User: A glutamate on one strand of my target offers its negative charge to a nanobody. The target is a proteinase inhibitor I42 chagasin domain-containing protein from Methylococcaceae.

Target sequence: MRLSENDSGKTVEINASNELELILPGKSTTGYVWEVSSLDLNILELSETRFIASDKAIGAGGIEIIKLHPIATGKSKVKLIFHKPFEKNELPLKTFEVTVIIKETVMNK

Starting nanobody: QVQLQESGGGLVQAGGSLRLSCAASGGTERLFFMAWFRQAPGKAREFAAGINRSGRNIDYEDSVKGRFTISRDNAKNTMYLQMNSLKPEDTAVYYCAARVTLTPTIPRDEGYYDYWGKGTQVTVSS

A model of the two together, with the target as the first chain:
Amino acid sequence: MRLSENDSGKTVEINASNELELILPGKSTTGYVWEVSSLDLNILELSETRFIASDKAIGAGGIEIIKLHPIATGKSKVKLIFHKPFEKNELPLKTFEVTVIIKETVMNK
Amino acid sequence: QVQLQESGGGLVQAGGSLRLSCAASGGTERLFFMAWFRQAPGKAREFAAGINRSGRNIDYEDSVKGRFTISRDNAKNTMYLQMNSLKPEDTAVYYCAARVTLTPTIPRDEGYYDYWGKGTQVTVSS
Repeated sequence: MRLSENDSGKTVEINASNELELILPGKSTTGYVWEVSSLDLNILELSETRFIASDKAIGAGGIEIIKLHPIATGKSKVKLIFHKPFEKNELPLKTFEVTVIIKETVMNK
Repeated sequence: QVQLQESGGGLVQAGGSLRLSCAASGGTERLFFMAWFRQAPGKAREFAAGINRSGRNIDYEDSVKGRFTISRDNAKNTMYLQMNSLKPEDTAVYYCAARVTLTPTIPRDEGYYDYWGKGTQVTVSS
């Protein structure tokens, strides 16, 4: 399942066999990155983060992809902050949040 | 505010063992990573071992691998470092550190860690 910035505040439901991808506007050349600030590690794992630059257009824009992998059934609030990791005690520039419900995969014969 | 307090340091003979503890308080549910750093006399502070909140991801600096065991008890909000087969080269101030944001791997750079203890001295005599 893929979510974008417009999905912030939603509750979503996925099967334990599916990955969740968060596709968020990013500016990695500015030192700002999306990082997970709240997650239930008994239910979800962070498997990958990467940044894809837009192109040679004006400005250092692009998208950041955050992949989450279900490891158990349950419910987890997922919060991310857009900040510079080395700048301590600063407020994040942006936030994103979603509530994720992981259901057991139903297998048919 | 997260607060970290180390204990268990002391003087030990080479070949001996010590167990360090790091008690955490204040917002401990957000400690995605905890780590031990150490600073030997005249050297930079360096990563020794790290652990994620679930305890499933663990990383060791090569010089301690096989001798040190990091663990975490989230019910007690305490991280441990079991140090066996200690060498004089392990003499250092040992610092507990914590990070409140999640990355795919345990960070080894101290600049990623948000909260620090005051440190505990470990001295290994020959």

How do they meet?

Reply: That glutamate, target E35, pairs with R99 in the binder's CDR3. Binder R56 in CDR2 pairs with target E45, and binder F32 in CDR1 rests against target S37, S38, L39 and L41. Numbering is sequential along each chain, with no antibody scheme. All structures and outcomes here are computed, with nothing measured in a lab. Each round is compared with the reference, the best design so far.

User: What is the verdict on R30P with T103R?

Reply: Strongly beneficial, as predicted, and this becomes the reference. In CDR3, T103 only grazes target E35 and L46, whereas the long, positive R103 forms a salt bridge with E35. In CDR1, R30 has no lasting contact and P30 brushes target S37. The bridge is the likelier cause, though the replacements arrive together.

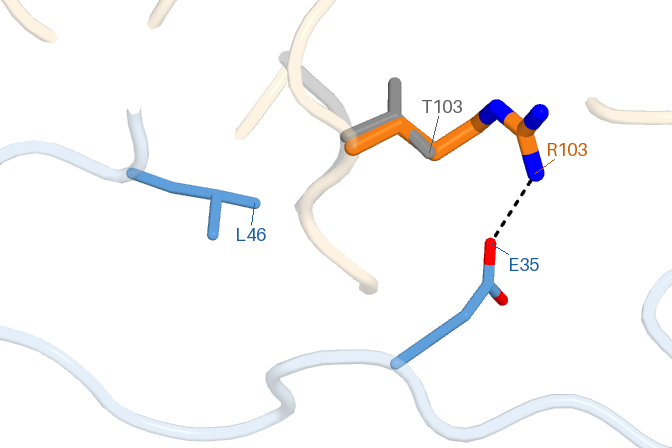
T103R beside target E35 and L46, with the old side chain gray, the new one orange and target residues blue. The close-ups each come from a single predicted structure, whose polar contacts are dashed; the text goes by what most predictions agree on, which may be fewer bonds.

User: Imagine the reference with P30G and R103Y. How would affinity compare?

Reply: Predicted affinity is far lower, so the reference stands. The variant cannot be reliably placed on the target. Tyrosine lacks the charge that pairs R103 with target E35, and glycine may loosen CDR1 near target S37, so either could contribute.

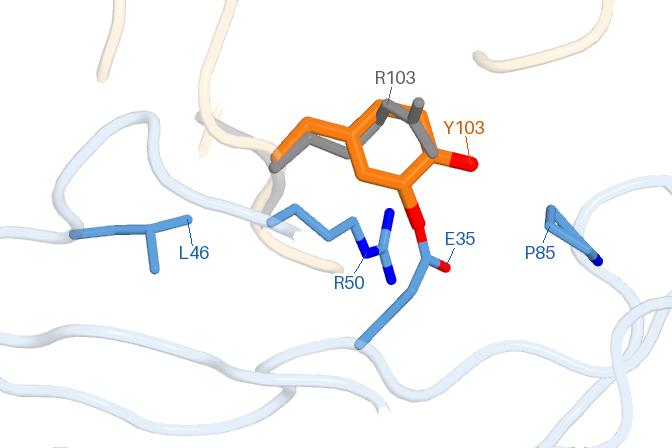
R103Y with target E35, L46, R50 and P85.

User: Is a variant with L102Y and D114N tighter or looser?

Reply: Tighter in the prediction, and both CDR3 replacements carry forward. Y102 keeps leucine's backbone hydrogen bond to target V36 and its packing against V36 and L46. The ring also reaches target L39 and L41, and the residue hydrogen-bonds to E45, so tyrosine seems to suit a greasy patch with a polar rim. That may outweigh the change at binder 114, where a salt bridge to target K88 becomes simple contact.

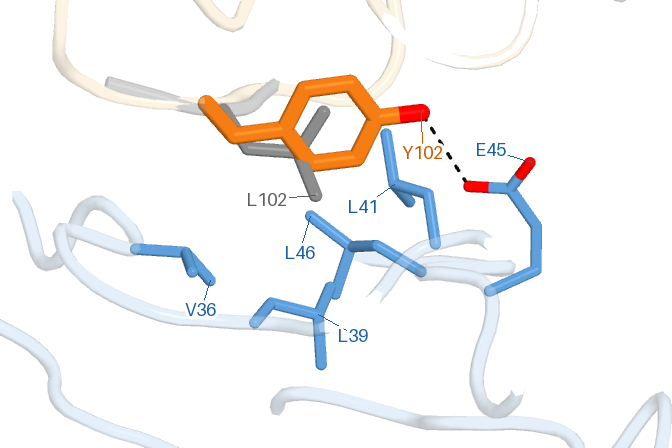
L102Y among target V36, L39, L41, E45 and L46.

User: What is the verdict on V100I with Y112Q?

Reply: Strongly detrimental by computation, and neither is kept. Within CDR3, position 100 just skims target V36 and S37 either way. Y112 lies against P85 and F86 in a target loop, while glutamine finds no stable contact. Binder D109 also leaves target F86, and binder N114 leaves target K88. Losing the ring against those nonpolar side chains is the more plausible cause.

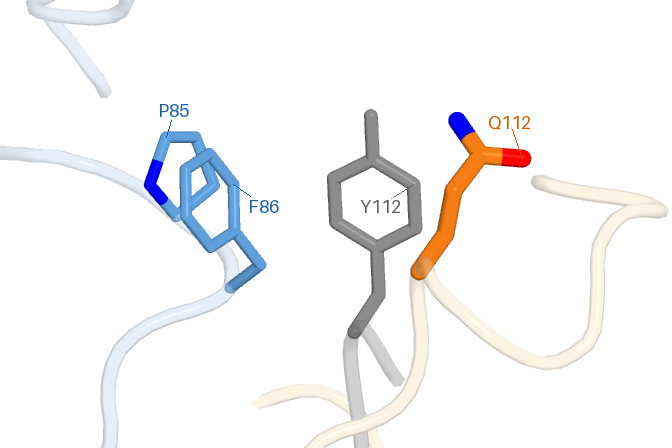
Y112Q beside target P85 and F86.

User: Suppose only F32L is changed. What happens to affinity?

Reply: It is expected to fall sharply, so F32 stays. Its ring spans target S37, S38, L39 and L41, and the leucine variant has no dependable binding position. Since leucine is also hydrophobic, the ring's breadth or flatness probably matters.

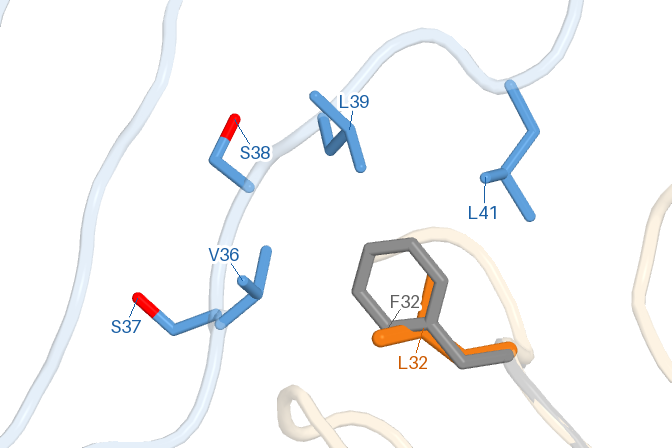
F32L, laid onto the earlier design's pose, with target V36, S37, S38, L39 and L41.

User: Do T101L and N114D tighten or loosen binding?

Reply: They tighten modelled binding, giving a new reference. In CDR3, L101 gives up threonine's hydrogen bond to target E35 and lays a larger nonpolar side chain against S37 and I81. D114 restores the salt bridge to target K88, and binder Y112 regains a backbone hydrogen bond to that lysine. Packing, charge or both could explain the gain.

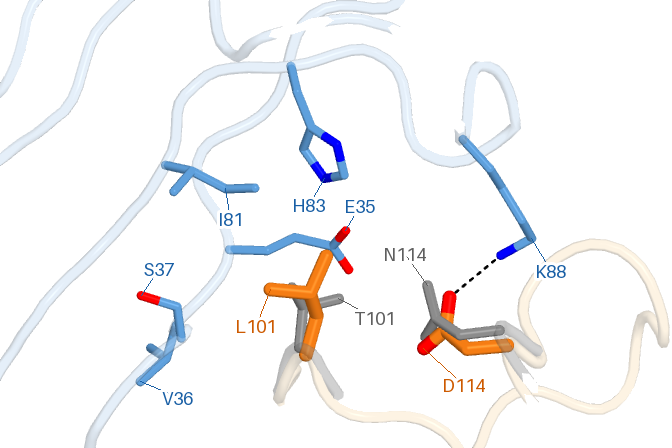
T101L and N114D with target E35, V36, S37, I81, H83 and K88.

User: How do F32H and G111Y fare?

Reply: They are predicted to be very harmful and are dropped. No trustworthy arrangement of the complex emerges. Histidine is more polar than phenylalanine and may suit target L39 and L41 poorly. In CDR3, G111 hydrogen-bonds through its backbone to target K88, a geometry that bulky tyrosine might disturb.

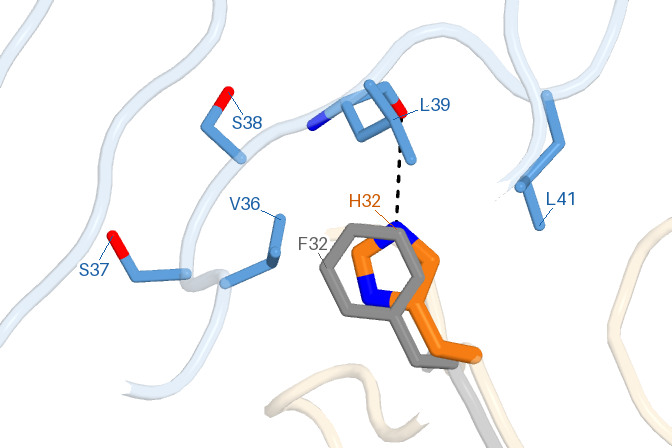
F32H near target V36, S37, S38, L39 and L41.

User: Picture the reference with just D114Q. How does its affinity compare?

Reply: Computed affinity is lower, so D114 remains. Neutral glutamine hardly reaches target K88, where aspartate makes a salt bridge. The backbones of binder G111 and Y112 also lose their hydrogen bonds to K88, although binder Y113 gains one. The negative charge appears to help hold that lysine against CDR3.

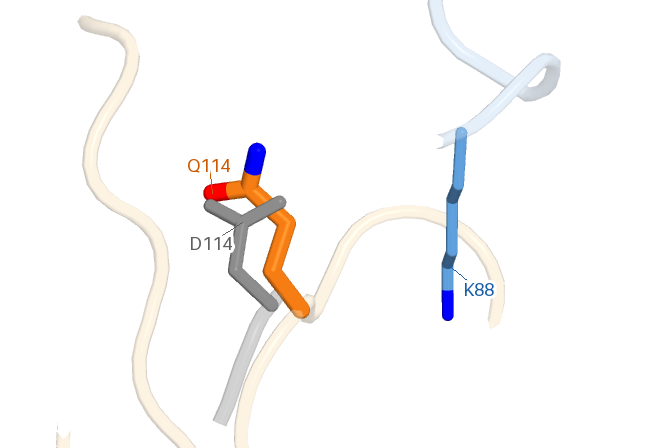
D114Q beside target K88.

User: With Y102L and P104I, is binding tighter or looser?

Reply: Looser, as modelled, and the reference is unchanged. L102 keeps its hold on target V36 and L46 but loses L39, L41 and the hydrogen bond to E45. Further along CDR3, I104 adds target S47 to proline's contacts with L46, E48 and T49. The losses point toward position 102, though they do not clear isoleucine.

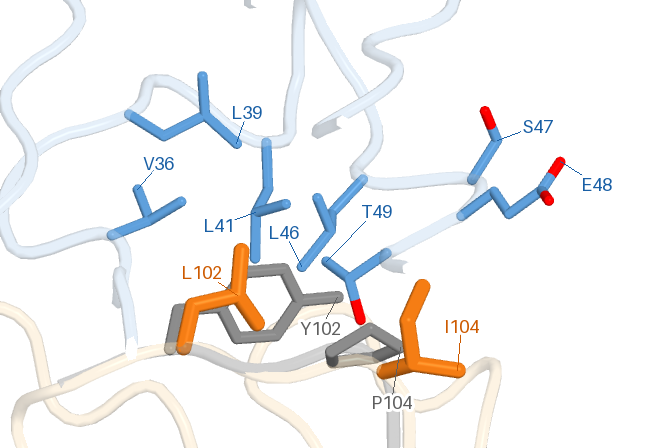
Y102L and P104I with target V36, L39, L41, L46, S47, E48 and T49.

User: And the verdict on F32L with R103K?

Reply: Severely detrimental in the prediction, so neither is adopted. The binder's placement becomes uncertain, as with F32L alone, which could account for the result. Whether lysine can take over arginine's salt bridge to target E35 remains unknown.

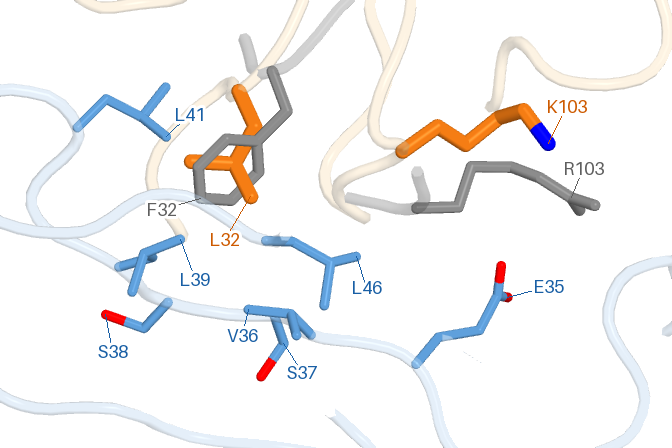
F32L and R103K with target E35, V36, S37, S38, L39, L41 and L46.

User: If R56W is the only difference, where does affinity go?

Reply: Predicted affinity drops far below the reference, and R56 is retained. Arginine bridges to target E45 and hydrogen-bonds to the backbone of target L41. Tryptophan makes no persistent contact, and binder S54 loses touch with L41 too. This spot seems to favor a flexible, positive hydrogen-bond donor over aromatic bulk.

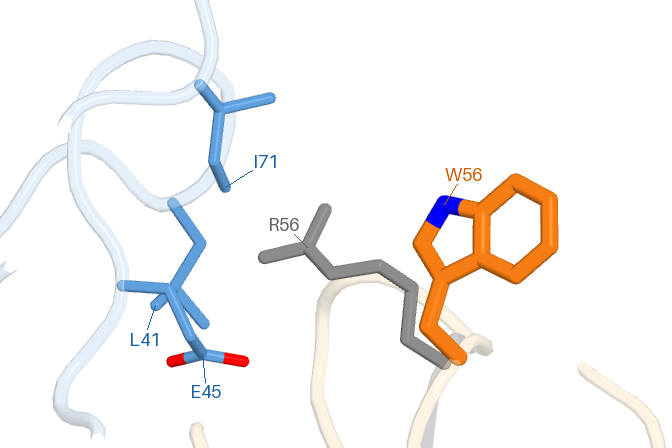
R56W near target L41, E45 and I71.

User: Is the P30H and L101N variant a tighter or looser binder?

Reply: Much looser by computation, so it is set aside. H30 leans on target S38, where proline just brushes S37. N101 meets target E35 and abandons leucine's contacts with S37 and I81. Losing nonpolar cover over I81 could be costly, but histidine may share the blame.

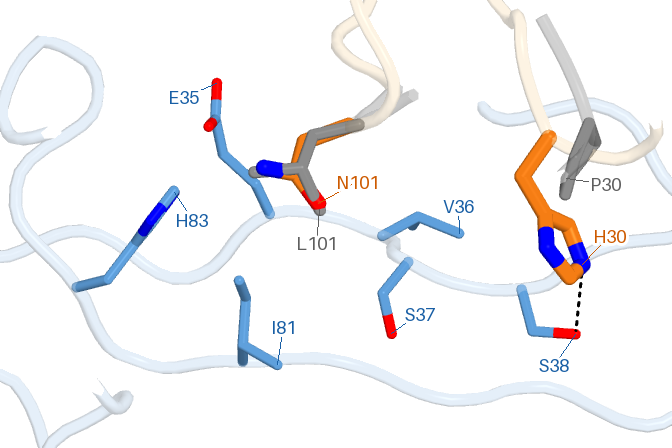
L101N and P30H with target E35, V36, S37, S38, I81 and H83.

User: What is the verdict on R99L with D109E?

Reply: The predicted effect is a large loss, and the reference holds. L99 cannot make arginine's salt bridge to target E35 and only grazes target K88, which loses its hydrogen bond to binder G111. Position 109 in CDR3 contacts target F86 with either acid, so suspicion falls on R99L.

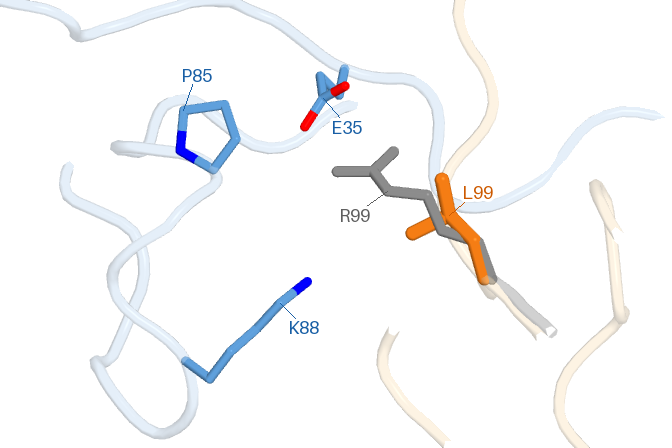
R99L with target E35, P85 and K88.

User: Imagine R99L by itself. How does affinity compare?

Reply: It is again predicted to be far lower, so R99 stays. The same bridge to target E35 and backbone bond to target K88 disappear. R99L is thus enough for a large loss without D109E, and binder R103 apparently cannot satisfy E35 on its own.

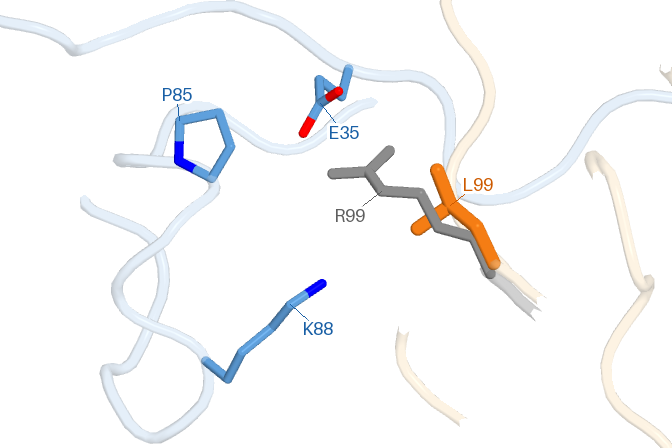
R99L as a lone replacement, beside target E35, P85 and K88.

User: Does Y102W bind more tightly or more loosely?

Reply: Far more loosely in the prediction, so Y102 is kept. With no reliable placement, there are no new contacts to explain this. Tryptophan lacks the hydroxyl that can bond to target E45, and its larger ring may fit badly among target V36, L39, L41 and L46.

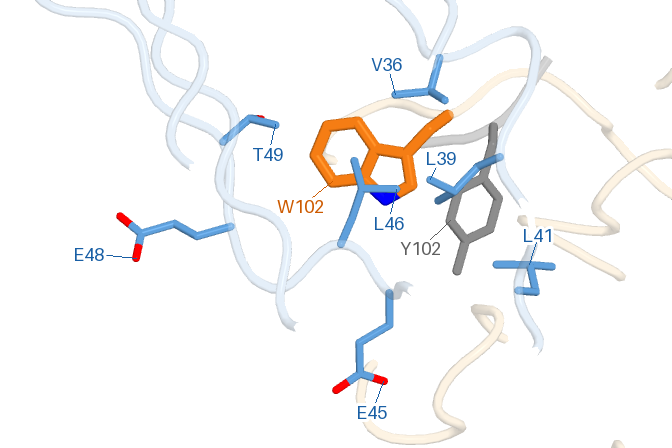
Y102W among target V36, L39, L41, E45, L46, E48 and T49.

User: What is the verdict on P104L?

Reply: Beneficial, as computed, and it joins the reference. Leucine keeps proline's contacts with target L46 and E48 and trades T49 for S47, while binder R56 gains contact with target I71. A flexible nonpolar side chain may settle better along this strand, though such small shifts explain the gain only partly. Isoleucine also reaches S47, but its effect is entangled with Y102L.

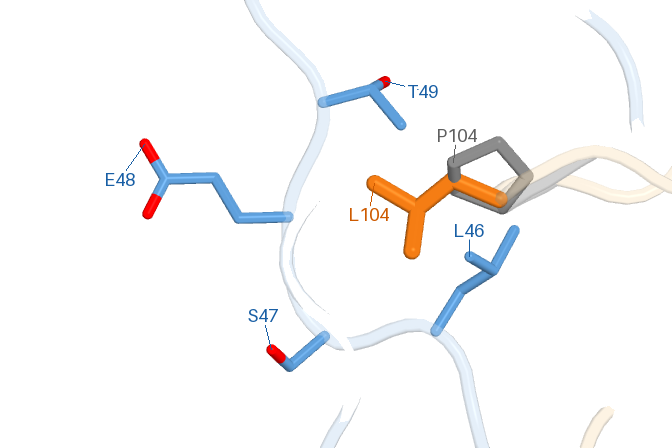
P104L along target L46, S47, E48 and T49.

User: Which design is best overall?

Reply: The one carrying R30P, T101L, L102Y, T103R and P104L, with D114 restored. It is predicted to bind far better than the start, with a confidently modelled interface.

Final sequence: QVQLQESGGGLVQAGGSLRLSCAASGGTEPLFFMAWFRQAPGKAREFAAGINRSGRNIDYEDSVKGRFTISRDNAKNTMYLQMNSLKPEDTAVYYCAARVLYRLTIPRDEGYYDYWGKGTQVTVSS

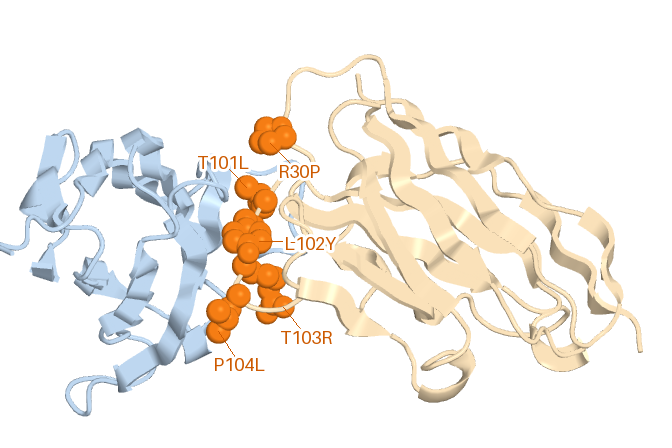
The whole final complex, with the target pale blue, the binder pale orange and side chains that differ from the start as orange spheres.

User: What does this target want from a binder?

Reply: The predictions favor matched charges around well-fitted nonpolar contacts. For charge, that means binder R99 facing target E35, probably joined by R103, with binder R56 facing target E45 and binder D114 facing target K88.

For packing, they favor phenylalanine at binder 32 over target L39 and L41, tyrosine at 102 reaching the same leucines and E45, and leucine at 104 along target L46 to E48. Leucine at binder 101 against target I81 and tyrosine at 112 against target P85 and F86 also look useful, though, as with R103, the evidence comes only from paired replacements.

They disfavor removing the charge at binder 56, 99 or 114, shrinking F32 to leucine, enlarging Y102 to tryptophan and, less certainly, putting polar amides at 101 or 112.